An antibody Fv against a Brevundimonas DUF1493 family protein

The starting design is an antibody Fv whose heavy chain (HC) and light chain (LC) sit across a largely acidic, helical surface and an adjoining loop of a DUF1493 family protein from Brevundimonas. Every verdict on binding here comes from a prediction, and the structures too are computed rather than measured.

Target sequence: MTQSEQAREIILEHVVGVLRGVTMSEGEAVTEATELYYDLGLSGEDLADAIDEIRAPYGTDFSGMDLRRYAPGEGYDPGFNILRDFREWRGKRTYRSLTVASLIEAIQAGSWSDR

Starting design: VH: DVQLQESGPSLVKPSQTLSLTCSVTGDTSKIKKLSWIRKFPGNRLEYMGYVNREGDAIYNPSLKSRISITRDTSKNQYYLDLNSVTTEDTATYYCANYSLEYWGQGTLVTVSA VL: DIVLTQSPATLSVTPGNSVSLSCRASQSVGHSLHWYQQKSHESPRLLIKYTIIKESGIPSRFSGSGSGTDFTLSINSVETEDFGMYFCQQSKDFPFTFGGGTKLEIK

The predicted pose of the binder on its target:
């Protein structure tokens, strides 16, 4: 295992640990492909808290991240979003994919870049 | 800076409920999830469980039928209840954040007739 | 539950010398292994998280290494303030577990 591969695996384990604690899913498998909203249900303040906990040991700059692209905001009521519910029933996604891998890449780059 | 402080009785009788409070002061934003840990005589540490911001908790399976961890957001307080205690529950009890970076000073609880 | 076995149980050292403390896991914990120091009448203090990452304010003489099941905490040139108990802790699987500790004492 190279030093670069070891560094990435340590970042992954840190990210997974934060996410399991926020989602209360201590037995659930979390991988680089795991999506924070669509797989783990993170939104609103919980998502913001998770990002803050993930970035803090590394000092990664997430100031350019618009969380609303990736998940509904705090206080969101799915009952009022009939169009979103219909689209999800049909398999369409309202929010962009936010994966564990992308968080690791942001940590390695020093900042988040919206895609 | 954040400070955590355990409080509660130092002596509890067998079969009673051990009830402790963790008070969080200072930069309370550093505590999003709160853990309870205990240290038995002989230096054995046991992770008991944690509670998140929304009040949902996960418990060590060894304690699941006896333990409750709750919170009061308005007071920045977190609570541990351990039911039906025996002398084997004698330990120093700590509260800490989820990643176990910030710890309270600990409180010794003795379970004795 | 993942069992962490620390060795030796007690390690006597003259200040200025270097030591290594061992933690072995009953199954792989990847890099999710953390080290704590606890002095008499104090709370545990996190030293190193995720095998190698030192907490803020931890002296450079402390370092961690290992992966999987075998982990080491190294202290180069032990100082008198370093004496006390050292615990490893894993966060790979719930419930999180701690090792039994190594007592570092003056020789």

Numbering runs sequentially along each chain, without an antibody scheme. CDR-L1 and CDR-L2 cover target Ile10 and Glu13, while CDR-L3 reaches target Arg20 and Glu26. HC Tyr50 and Tyr98 both rest against target Gly21 and hydrogen-bond to Glu26 in the target's loop. HC Lys33 forms a salt bridge with target Glu53, as HC Arg53 does with target Glu45 and Asp49. Each mutant is built on and compared with the reference, the best design so far.

1. Q: What does HC D56N do in CDR-H2? A: Predicted binding is about the same, so the starting design remains the reference. HC Asp56 lies against target Met24, which Asn only grazes. Neither the charge nor that contact seems to matter much.

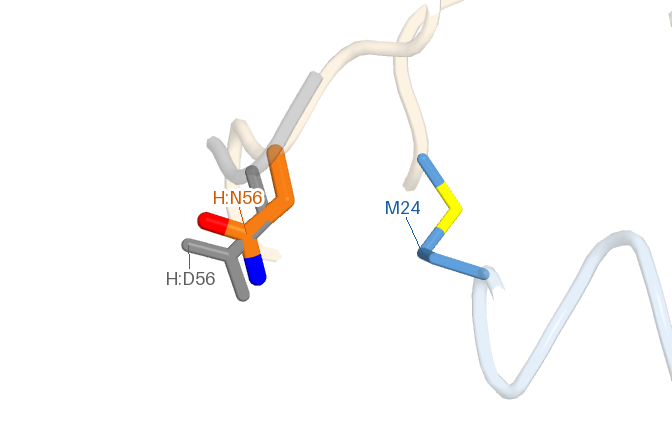
HC D56N is shown with the old side chain in gray, the new one in orange and target Met24 in blue. The close-ups each come from a single predicted structure, whose polar contacts are dashed; the discussion ignores those that don't recur across predictions.

2. Q: How does HC Y98L, in CDR-H3, fare? A: It is predicted to impair binding and is dropped. Tyr contacts target Gly21 and hydrogen-bonds to the target's Gly17 backbone and Glu26, whereas Leu holds no lasting contact. Its lack of reach and of a polar tip probably outweighs a new contact between HC Leu-neighbouring Lys33 and target Val22.

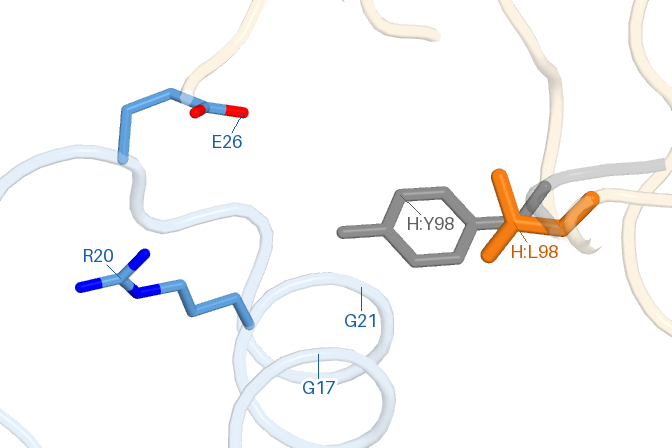
HC Y98L is shown with target Gly17, Arg20, Gly21 and Glu26.

3. Q: What follows from LC I52V in CDR-L2? A: Modelled binding hardly moves, and LC Ile52 stays. The shorter Val loses most of the contact with target Ile10, which suggests that this contact contributes little.

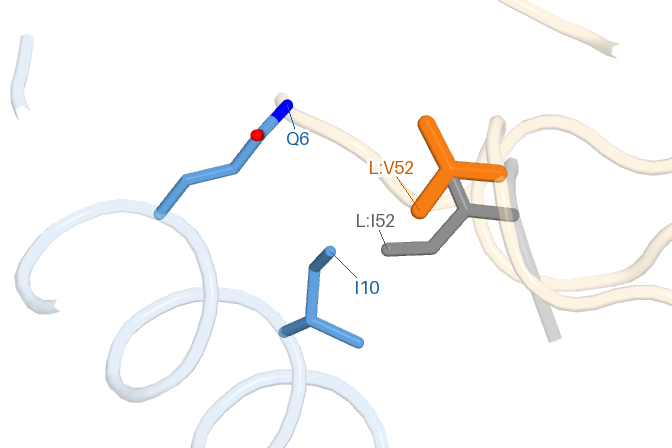
LC I52V is shown with target Gln6 and Ile10.

4. Q: What about HC D56Q in CDR-H2? A: This mutant is predicted to bind much like the reference, which stands. Like Asn, Gln merely brushes target Met24, so the position appears to tolerate an acid or either amide.

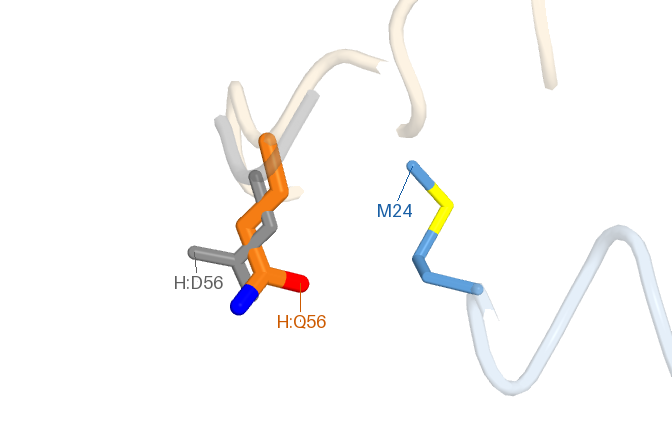
HC D56Q appears beside target Met24.

5. Q: What does the charge reversal HC E54K do in CDR-H2? A: It is predicted to improve binding, and the mutant becomes the reference. Glu placed a negative charge near target Asp46, and Lys forms a salt bridge with that same residue. Turning repulsion into attraction is the likely reason.

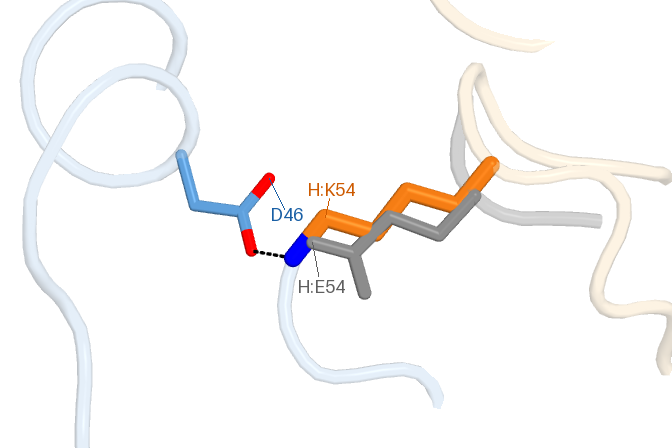
HC E54K appears beside target Asp46.

6. Q: How does LC H31F, in CDR-L1, compare? A: Predicted binding improves, and this substitution is carried forward too. Phe keeps the contacts His made in the reference with target Met1, Gln6, Glu9 and Ile10, and its backbone still hydrogen-bonds to target Glu13. It now also lies against Glu13, so the larger, nonpolar ring may cover this helix face more fully.

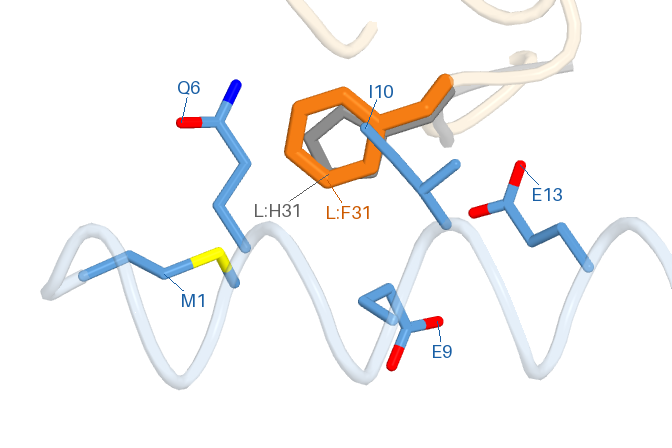
LC H31F is shown with target Met1, Gln6, Glu9, Ile10 and Glu13.

7. Q: What happens with LC V29A in CDR-L1 plus LC F96Y in CDR-L3? A: The pair is predicted to impair binding, and neither is kept. Before and after, LC position 29 only skims target Glu13, and LC position 96 only skims target Glu26. However, HC Tyr50 loses its packing against Glu26, and HC Tyr98 its hydrogen bond to it. That disturbance may explain the result, though neither substitution can be singled out.

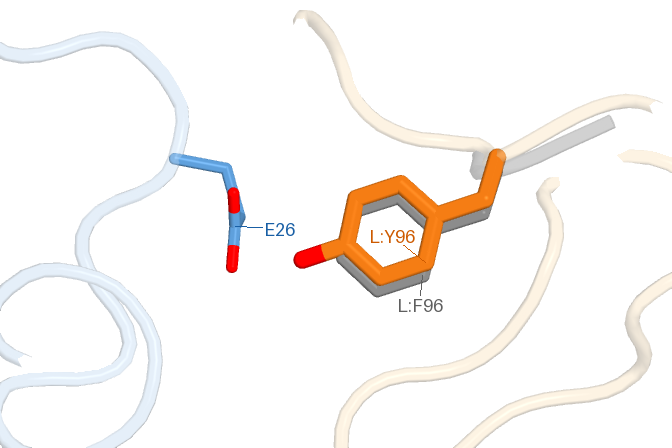
LC F96Y appears beside target Glu26.

8. Q: What is the effect of LC S32N in CDR-L1? A: Binding is expected to weaken, so LC Ser32 stays. Asn retains both the backbone and side-chain hydrogen bonds to target Glu13 and adds packing against it. The contacts do not explain the decline.

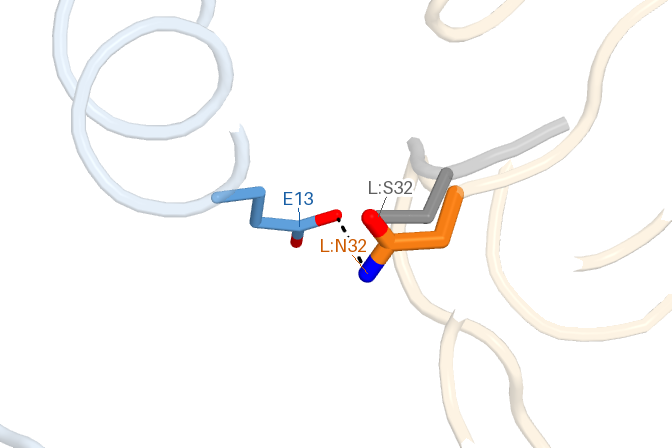
LC S32N is shown with target Glu13.

9. Q: What does removing a hydroxyl with HC Y50F do in CDR-H2? A: It is predicted to impair binding and is set aside. Phe still meets target Gly21 but loses target Met24 and Glu26, and HC Tyr98 also loses its hydrogen bond to Glu26. The hydroxyl seems to help hold this loop in place, and added packing between HC Lys54 and target Asp46 does not compensate.

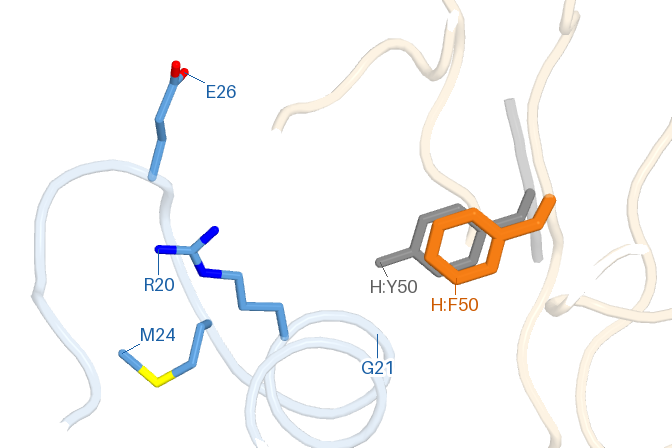
HC Y50F is shown with target Arg20, Gly21, Met24 and Glu26.

10. Q: And HC Y50L at the same position? A: Predicted binding falls sharply, and the reference is unchanged. Leu retains only target Met24, giving up Gly21 and Glu26. HC Asp56 also loses target Met24, and HC Tyr98 its hydrogen bond to target Glu26. Taken with the Phe mutant, this suggests that both ring and hydroxyl contribute.

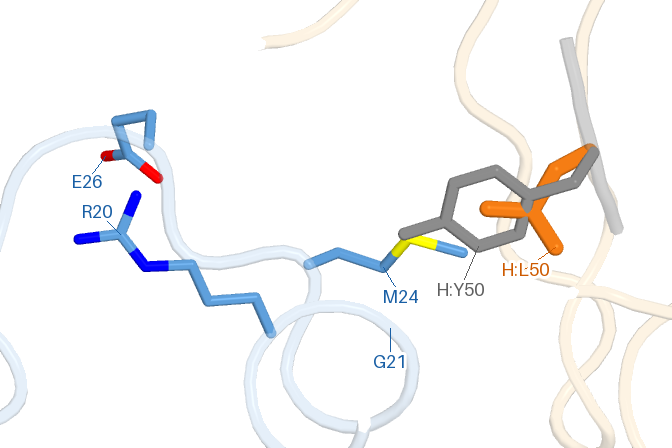
HC Y50L is shown with target Arg20, Gly21, Met24 and Glu26.

11. Q: What comes of HC K33L in CDR-H1 with HC Y98R in CDR-H3? A: Together they are predicted to improve binding, and both enter the reference. HC Leu33 stays against target Gly21 but gives up the salt bridge to target Glu53. HC Arg98 preserves Tyr's contacts with the target's Gly17 backbone and Gly21, and replaces the hydrogen bond to Glu26 with a salt bridge. HC Ile58 also gains contact with target Glu26. A long, positive side chain plausibly suits this acid, but neither substitution is tested alone.

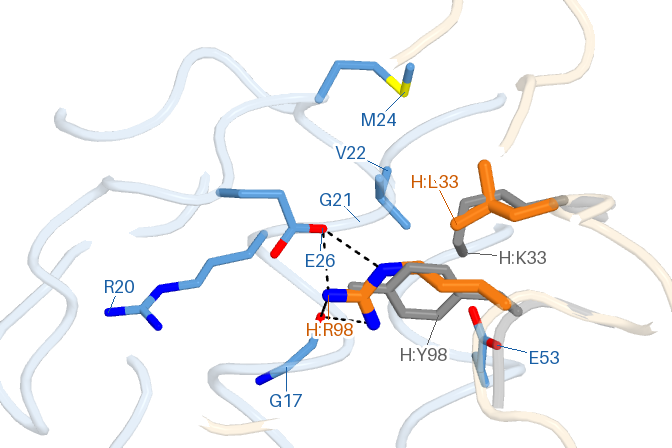
HC Y98R and K33L are shown with target residues including Gly17, Gly21, Glu26 and Glu53.

12. Q: How does HC R98G in CDR-H3 fare with LC Y50A in CDR-L2? A: The mutant is predicted to impair binding greatly and is discarded. In the reference, HC Arg98 engages target Gly17, Gly21 and Glu26, while LC Tyr50 covers target Ile10, Glu13 and His14. The mutant cannot be placed reliably on the target, so its contacts are unknown. Losing both large side chains probably removes too much interface, in shares that cannot be separated.

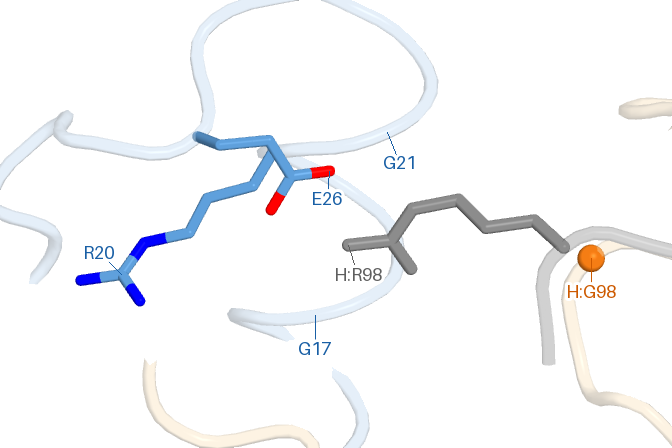
HC R98G is laid onto the reference's pose, with target Gly17, Arg20, Gly21 and Glu26.

13. Q: What does LC G30D do in CDR-L1? A: It leaves computed binding about level and is not adopted. Gly scarcely reaches target Glu13, while Asp brings a negative charge near target Glu9 and Glu13. Repulsion might be expected, and the contacts do not show why it is tolerated.

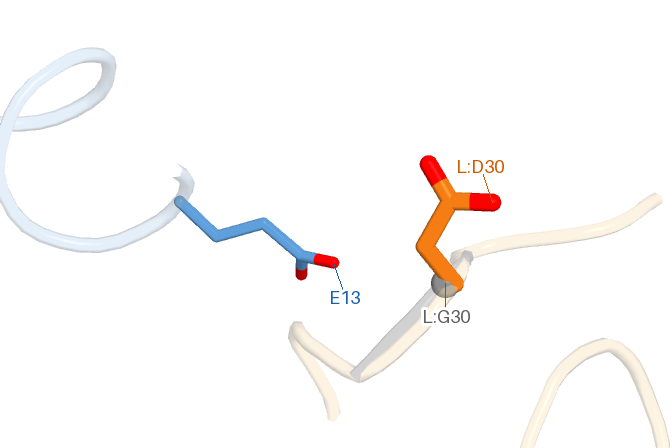
LC G30D appears beside target Glu13.

14. Q: How does LC I53L, in CDR-L2, compare? A: No clear change in binding is predicted, so LC Ile53 remains. In the reference, Ile only brushes target Ile10 and Tyr58, whereas Leu settles against Ile10. The closer contact apparently adds little.

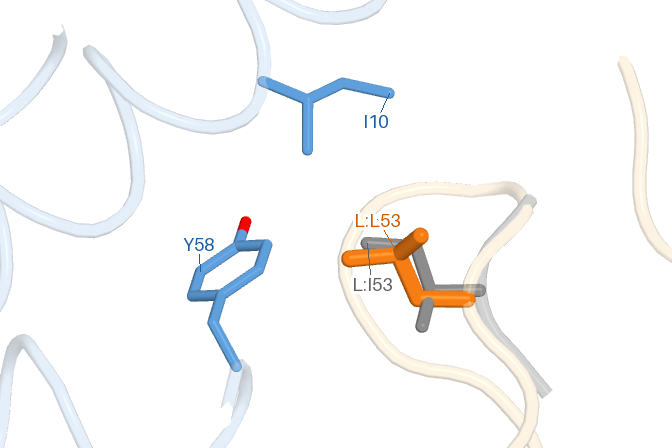
LC I53L is shown with target Ile10 and Tyr58.

15. Q: What happens when CDR-L1 takes both LC G30K and LC S32Y? A: A large loss of binding is predicted, and the pair is dropped. Both new side chains lie against target Glu13, but the hydrogen bonds from LC Ser32 disappear. New contacts of HC Leu33 with target Val22 and LC Ile53 with target Ile10 do not make up for the change. Since Asn also fared worse, LC position 32 may need a small residue, although Lys could share the blame.

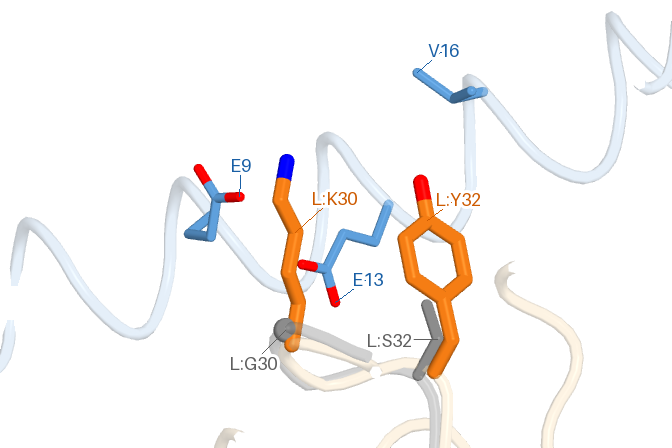
LC S32Y and G30K are shown with target Glu9, Glu13 and Val16.

16. Q: What about HC R53K in CDR-H2 with LC K54L in CDR-L2? A: Predicted binding holds roughly steady, and the reference stands. HC Lys53 loses Arg's packing against target Glu45 but keeps the salt bridges to Glu45 and Asp49, suggesting that charge is what counts here. LC position 54 has no lasting target contact as either Lys or Leu.

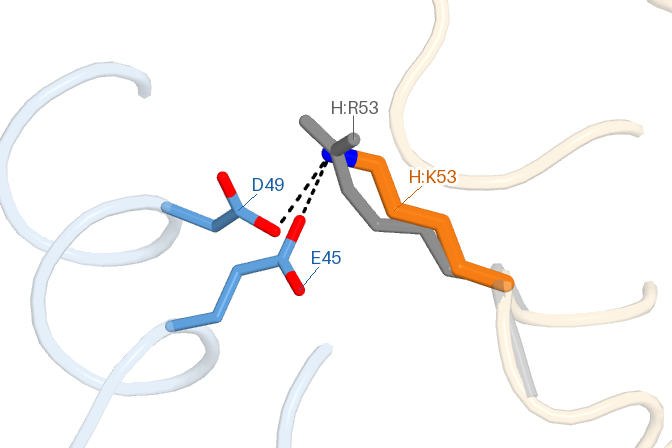
HC R53K is shown with target Glu45 and Asp49.

17. Q: What results from HC Y50E in CDR-H2 with HC R98Y in CDR-H3? A: This pair is predicted to impair binding severely and is not kept. HC Glu50 retains target Met24 and forms a salt bridge with target Arg20. HC Tyr98 contacts target Val18, Gly21 and Glu53, hydrogen-bonding to Glu53 instead of the Gly17 backbone. Elsewhere, the salt bridge of HC Lys32 shifts from target Asp52 to Asp49, and HC Arg53 gains one to target Asp46. Neither substituted position now engages target Glu26, a plausible cause that cannot be assigned to one substitution.

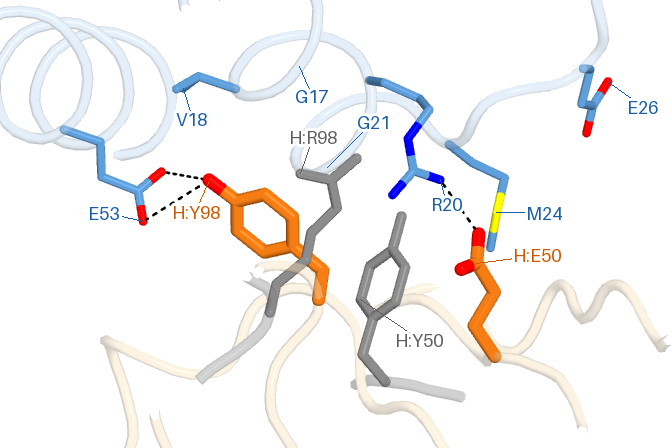
HC R98Y and Y50E are shown with target residues including Arg20, Gly21, Met24, Glu26 and Glu53.

The best design overall is mutant 11, which carries HC K33L, E54K and Y98R with LC H31F. It is predicted to bind far better than the starting design, and its interface is modelled with confidence.

Final design: VH: DVQLQESGPSLVKPSQTLSLTCSVTGDTSKIKLLSWIRKFPGNRLEYMGYVNRKGDAIYNPSLKSRISITRDTSKNQYYLDLNSVTTEDTATYYCANRSLEYWGQGTLVTVSA VL: DIVLTQSPATLSVTPGNSVSLSCRASQSVGFSLHWYQQKSHESPRLLIKYTIIKESGIPSRFSGSGSGTDFTLSINSVETEDFGMYFCQQSKDFPFTFGGGTKLEIK

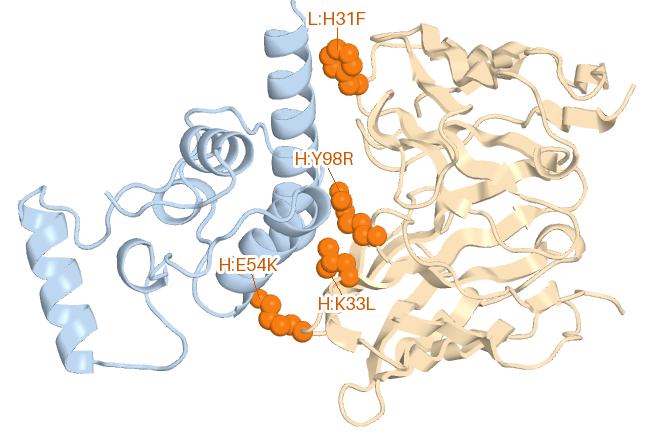
The final complex is shown with the target in pale blue, the binder in pale orange and the side chains that differ from the start as orange spheres.

Around target Gly21, Met24 and Glu26, the predictions favor large side chains with polar tips: Tyr at HC 50, and Arg at HC 98 in company with Leu at HC 33. Facing target Glu45, Asp46 and Asp49, they favor positive charge, with Lys at HC 54 and either Arg or Lys at HC 53. Along the target helix bearing Ile10 and Glu13, they favor the nonpolar ring of Phe at LC 31, a small, hydrogen-bonding Ser at LC 32 and possibly Tyr at LC 50, which is changed only in a pair.

The modest substitutions tried at HC 56, LC 52 and LC 53 make little predicted difference. The predictions argue against an acid at HC 54, short side chains at HC 98, added bulk at LC 32 and changes that loosen the hold of HC 50 and HC 98 on target Glu26.